The starting design was an 88-residue minibinder, modelled with its strands and loops against a sheet of the target, fumarate reductase from Actinomycetes.

Target sequence: MVATSTHFTSEKAPCGRLRDGEHHREDDGDGFIVDHVDYACGCRRSRHEFHDGSVRIRVVRHDGKVLSDEHSADHEA

Starting binder sequence: SIVIEGRVLETRGRTLRLRLPDREVFIYASARYASDRGRLAVRLVNDPRLAPGTRVRVTFSASEAERFESRSGTYYEARGIDRIEVLQ

All structures and outcomes were computed, so experiments might tell a different story.

Binder Tyr28, Phe68 and Tyr75 covered a target patch that included Phe32, Val34 and Phe50. Binder Glu77 hydrogen-bonded to target His36 and His48, while binder Arg32 and Glu66 formed salt bridges with target Asp38 and Arg58, respectively.

## Design 1

Y28I/R32H was predicted to be very harmful. Binder Tyr28 had rested on target Glu26, Phe32 and Val34, and binder Arg32 had paired with target Asp38. The variant could not be placed reliably. Losing the aromatic ring, the positive charge or both may have mattered.

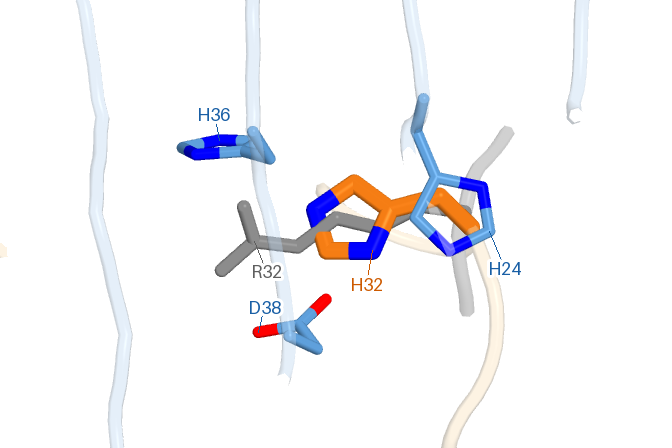
R32H, with the old side chain in gray, the new one in orange and target His24, His36 and Asp38 in blue. Here and below, any dashes link polar atoms that lie close in one sampled model; the description keeps to bonds found in a majority of the models.

## Design 2

E77V reduced predicted binding. Valine on the binder's sixth strand could not supply glutamate's hydrogen bonds to target His36 and His48. That was a plausible cause, although the new pose was uncertain.

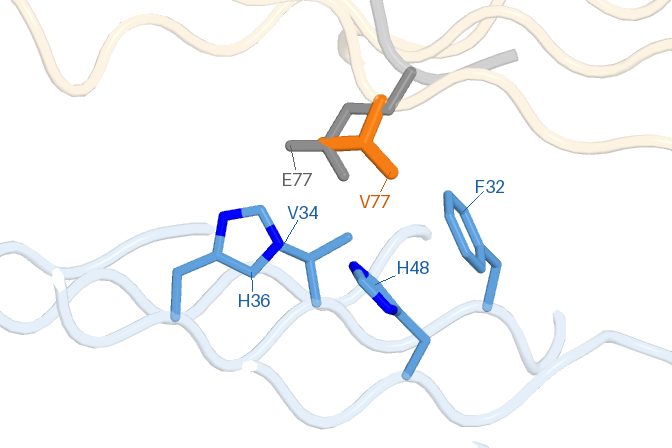
E77V with target Phe32, Val34, His36 and His48.

## Design 3

With E10D/E66N, predicted affinity decreased. Binder position 10, previously near target Asp30, stayed negative, whereas position 66 lost the charge that had paired with target Arg58. The latter seemed the likelier cause, but the changes came together and gave no dependable pose.

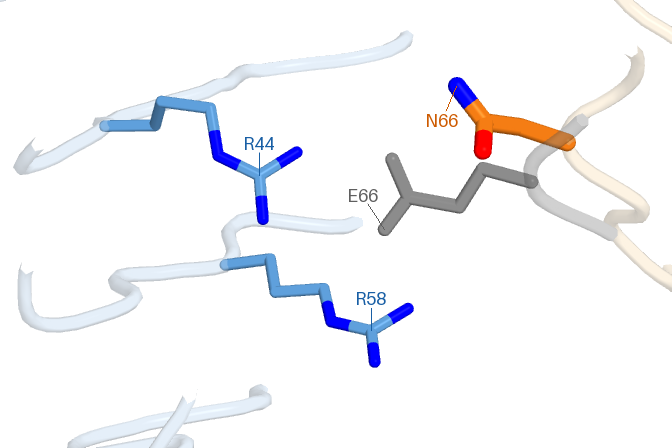
E66N with target Arg44 and Arg58.

## Design 4

R32H/S72A was predicted to be harmful. Histidine, shorter and mostly neutral, was unlikely to preserve binder Arg32's salt bridge to target Asp38. Alanine removed a hydroxyl from the binder loop beside target Asp52. The new contacts were uncertain, and neither change could be blamed alone.

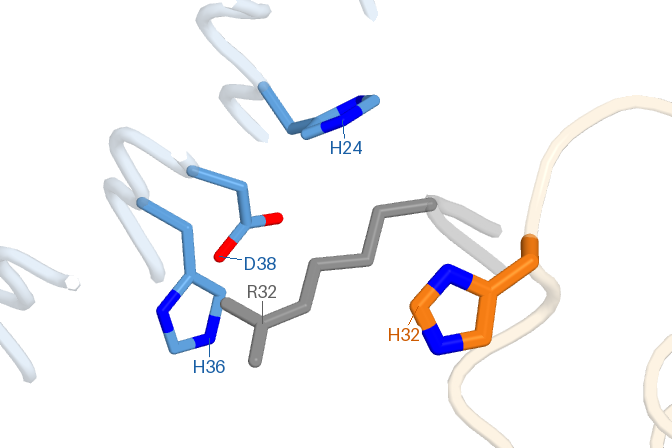
R32H laid onto the earlier design's pose, with target His24, His36 and Asp38.

## Design 5

Y28E sharply reduced predicted binding. The tyrosine, on the binder's third strand, had covered target Phe32 and Val34 and hydrogen-bonded to target Glu26. No trustworthy pose emerged, but glutamate probably suited neither the hydrophobic patch nor its acidic neighbour. The starting sequence remained the working design.

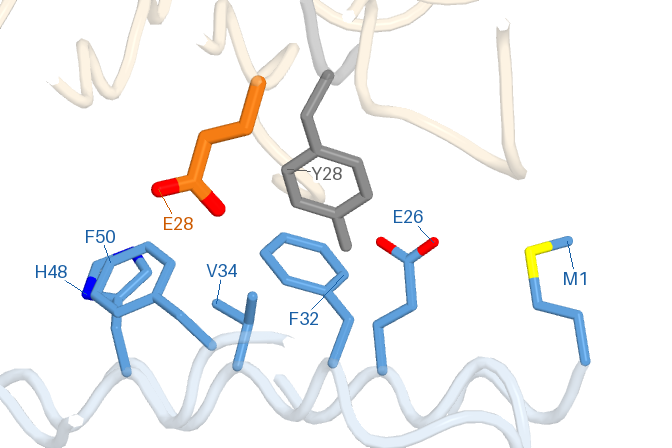
Y28E with target residues including Glu26, Phe32 and Val34.

## Design 6

A29L greatly increased predicted affinity and gave the new working design. Binder Ala29, on the third strand, had made no lasting target contact, and leucine only grazed target Glu26.

Elsewhere, binder Thr15 and Phe26 gained packing against target Met1 and Phe32, respectively. Binder Glu10 no longer sat near the like-charged target Asp30, and binder Arg12 lost contact with target Asp28 and Asp30. The larger side chain may therefore have acted indirectly, by adjusting how the binder's sheet sat.

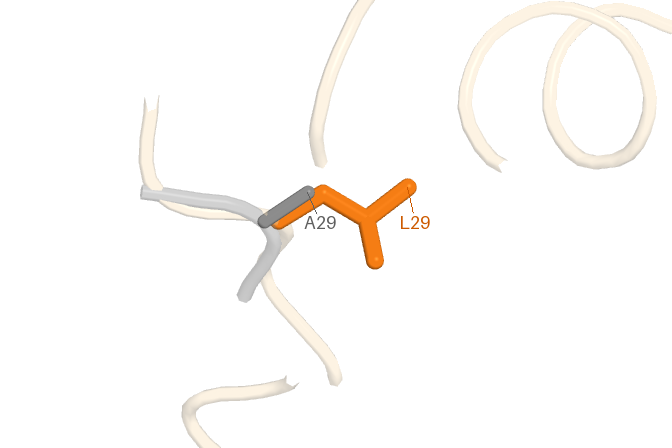
A29L, with no target residue close enough to draw.

## Design 7

E66L reduced predicted binding relative to the new working design. The salt bridge from the binder's fifth strand to target Arg58 disappeared, and leucine made no stable contact in its place. Together with design 3, this suggested that the negative charge was useful.

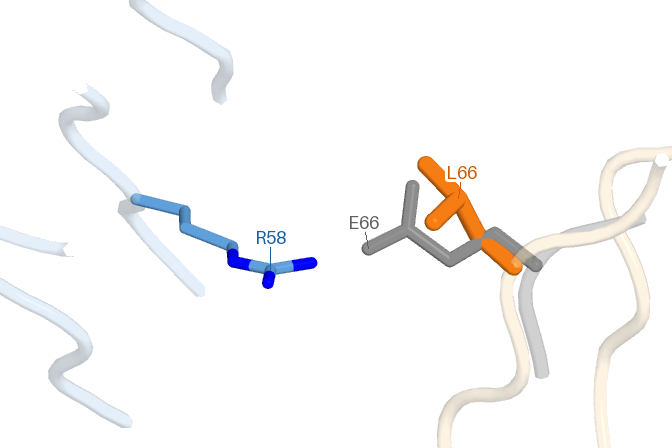
E66L with target Arg58.

## Design 8

V45L left predicted binding essentially unchanged and was not kept. Neither residue at this binder helix position held contact with the target. A new hydrogen bond between binder Arg17 and target His51 brought no evident benefit.

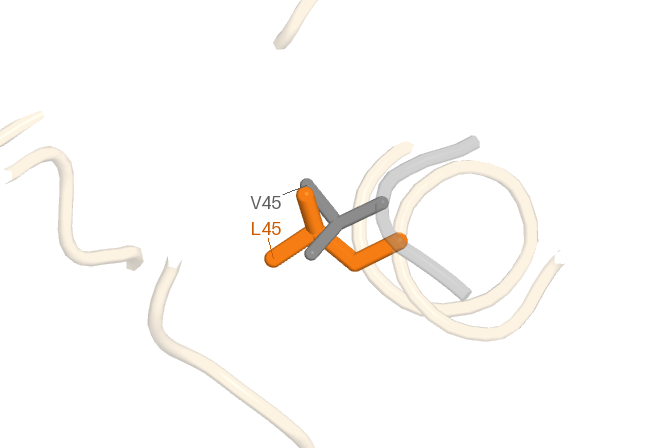
V45L, with no target residue within drawing range.

## Design 9

T15R/A31D was predicted to be strongly harmful. Binder position 15 traded packing on target Met1 for salt bridges with target Asp28 and Asp30. Binder position 31 lost its backbone hydrogen bond to target Glu26 and put a negative charge beside it. Binder Ser30 also lost its bond to that glutamate, and binder Tyr28 switched its hydrogen bond from target His48 to Glu26. The disturbance there may have outweighed the new salt bridges, though neither change was tested alone.

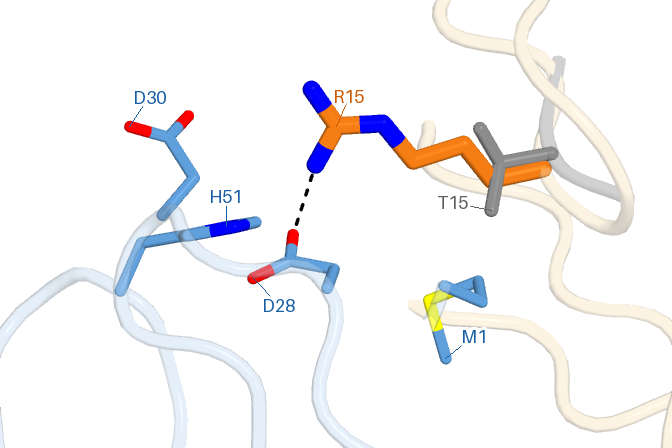
T15R with target Met1, Asp28, Asp30 and His51.

## Design 10

E69T was predicted to be harmless, but offered no clear gain and was dropped. Both side chains, on the binder's fifth strand, only brushed target His71, which probably explained the tolerance.

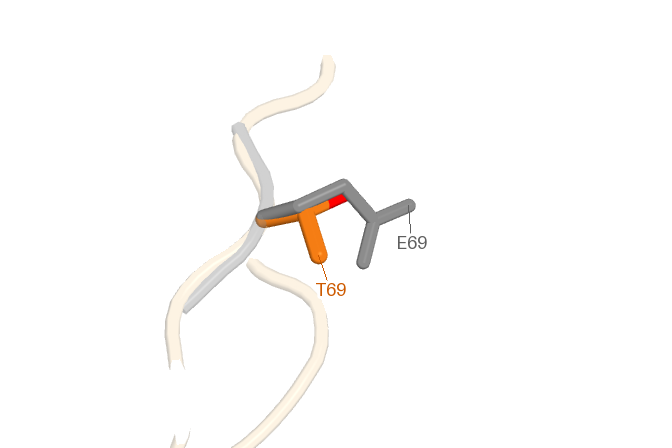
E69T, with no target residue near enough to show.

## Design 11

S72Q decreased predicted affinity. Binder Ser72 had nestled against target His51 and Asp52, with a backbone hydrogen bond to the latter. Glutamine kept only the His51 contact, and binder Tyr28 lost its bond to target His48. The longer side chain may have fitted this loop poorly.

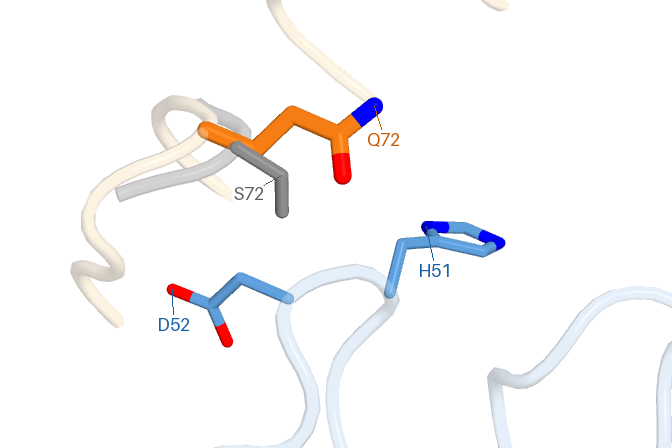
S72Q with target His51 and Asp52.

## Design 12

Predicted binding was about unchanged by S30T, which was not retained. Threonine, which also carries a hydroxyl, preserved serine's hydrogen bond from this binder loop to target Glu26.

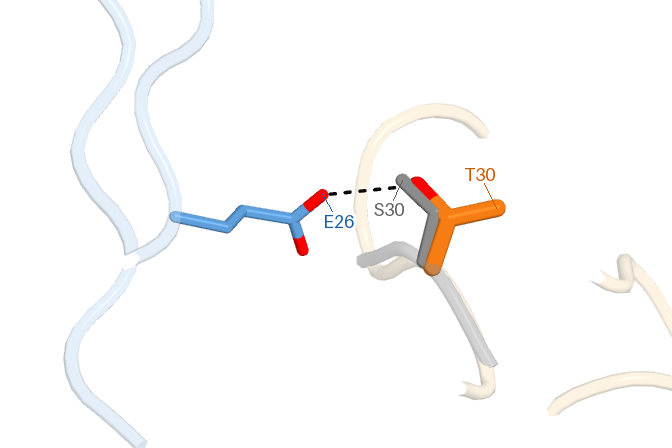
S30T with target Glu26.

## Design 13

S30D/G38I improved predicted binding, and both changes entered the working design. Binder Asp30 replaced a hydrogen bond to target Glu26 with a like-charge approach, normally unfavorable. Binder position 38, in the helix, had no persistent target contact before or after. Meanwhile, target Glu26 gained a salt bridge with binder Arg14 and packing from binder Ala31. These may have compensated, but the contacts did not reveal which change helped.

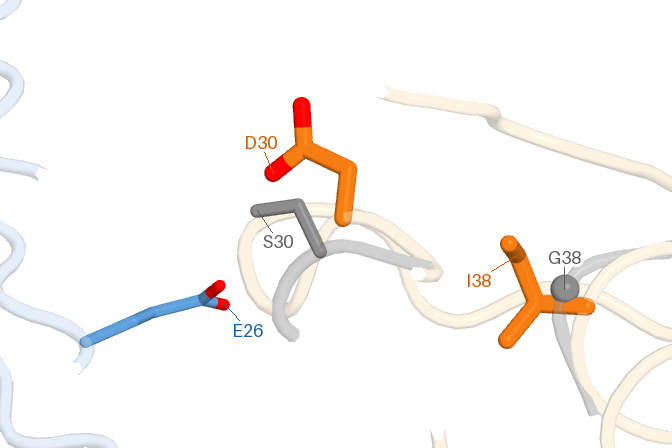
S30D/G38I with target Glu26.

## Design 14

R71Y/E77G greatly reduced predicted binding. Binder Tyr71 kept arginine's packing and backbone hydrogen bond to target Asp52, whereas binder Gly77 lost glutamate's bond to target His36. The binder shifted, and its Ser72 came away from target His51. Design 2 pointed toward position 77 as the cause, without excluding a contribution from position 71.

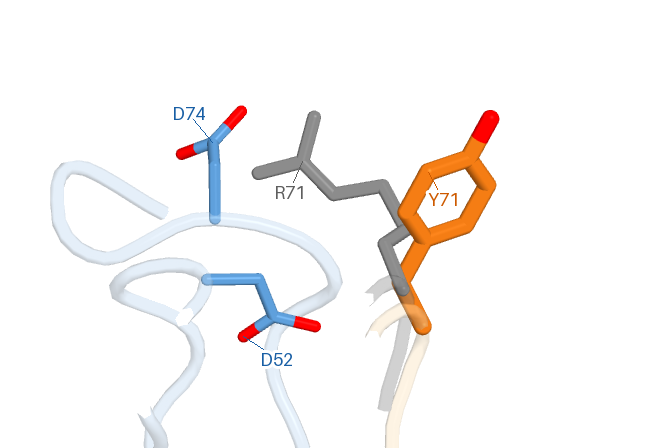
R71Y with target Asp52 and Asp74.

## Design 15

V45L, now made alongside S30D/G38I, was predicted to be helpful and was carried forward. This helix position still had no lasting target contact. Target Glu26 lost its salt bridge with binder Arg14 and was now near binder Glu77, so the contacts did not explain the gain. The contrast with design 8 suggested dependence on the surrounding sequence, perhaps through packing within the binder.

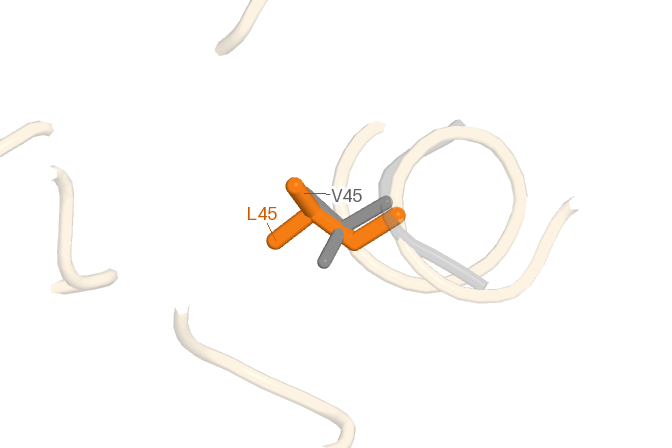
V45L, with no target residue close enough to appear.

## Design 16

With R32N/F68H, predicted affinity decreased steeply. Binder Asn32 hydrogen-bonded to target His24 and Asp38, but lacked arginine's salt bridge and its packing on target His36. Binder His68 still touched target Phe50 and Arg56 but lost His48. Packing on target Met1 and Phe32 also diminished. New salt bridges to target Arg44 and Asp52 apparently could not offset the combined losses.

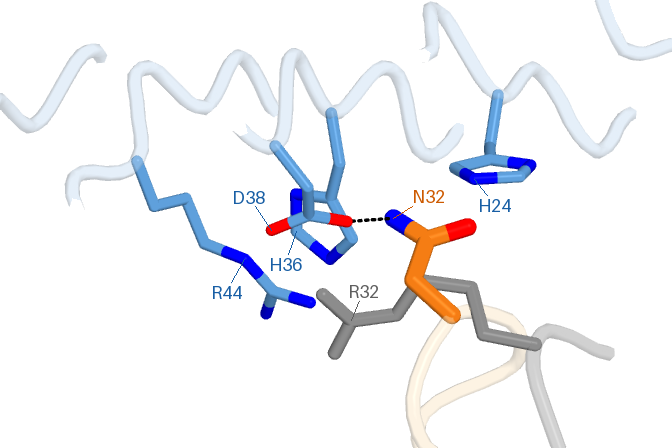
R32N with target His24, His36, Asp38 and Arg44.

## Design 17

E77T was predicted to be very harmful. Threonine kept the hydrogen bond to target His48 but lost the one to His36, and contacts around target Glu26 rearranged. As with valine and glycine, the likely shortcoming was the absence of a carboxylate able to span both histidines.

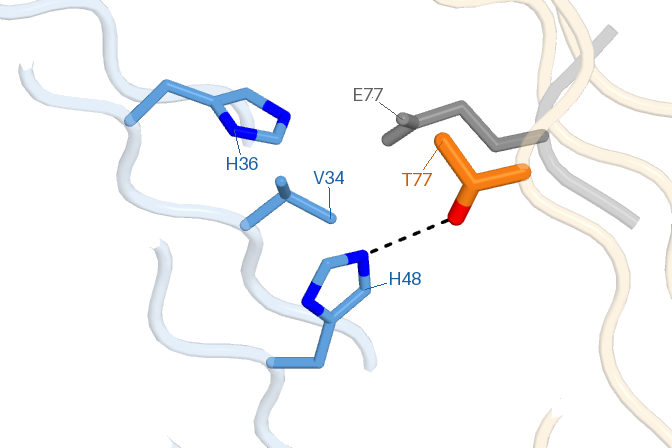
E77T with target Val34, His36 and His48.

## Final design

Design 15 was the best overall, carrying A29L/S30D/G38I/V45L. Its predicted binding was greatly improved over the start, and its interface was modelled with confidence.

Final binder sequence: SIVIEGRVLETRGRTLRLRLPDREVFIYLDARYASDRIRLAVRLLNDPRLAPGTRVRVTFSASEAERFESRSGTYYEARGIDRIEVLQ

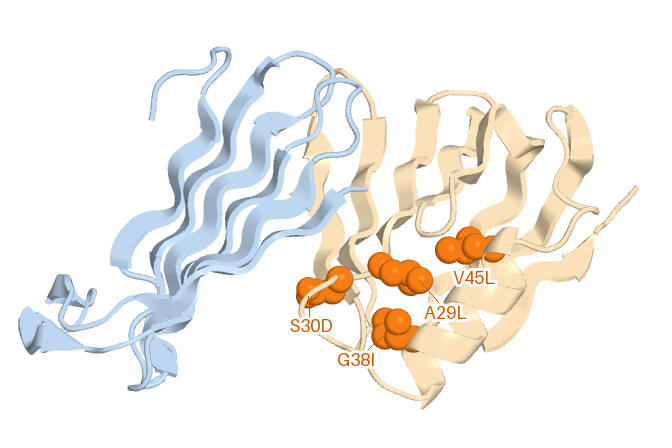
The final complex, with the target in pale blue, the binder in pale orange and side chains differing from the start as orange spheres.

## What the target wanted

The predictions favored an aromatic centre: binder Tyr28 over target Phe32 and Val34, and binder Phe68 over target His48 and Phe50, though Phe68 was only changed in a pair. Binder Phe26 and Tyr75 both covered target Phe32 and His51 but were never varied.

Around that centre, they favored binder Glu77 for target His36 and His48, binder Glu66 for target Arg58, and a compact binder Ser72 beside target Asp52. Paired changes also supported a long, positive side chain at binder position 32, facing target Asp38.

Every predicted gain included a larger hydrophobic residue with little or no target contact, at binder position 29, 38 or 45. The predictions argued against losing the ring at binder position 28, replacing the glutamates at 66 or 77, or giving up established packing and hydrogen bonds for extra salt bridges.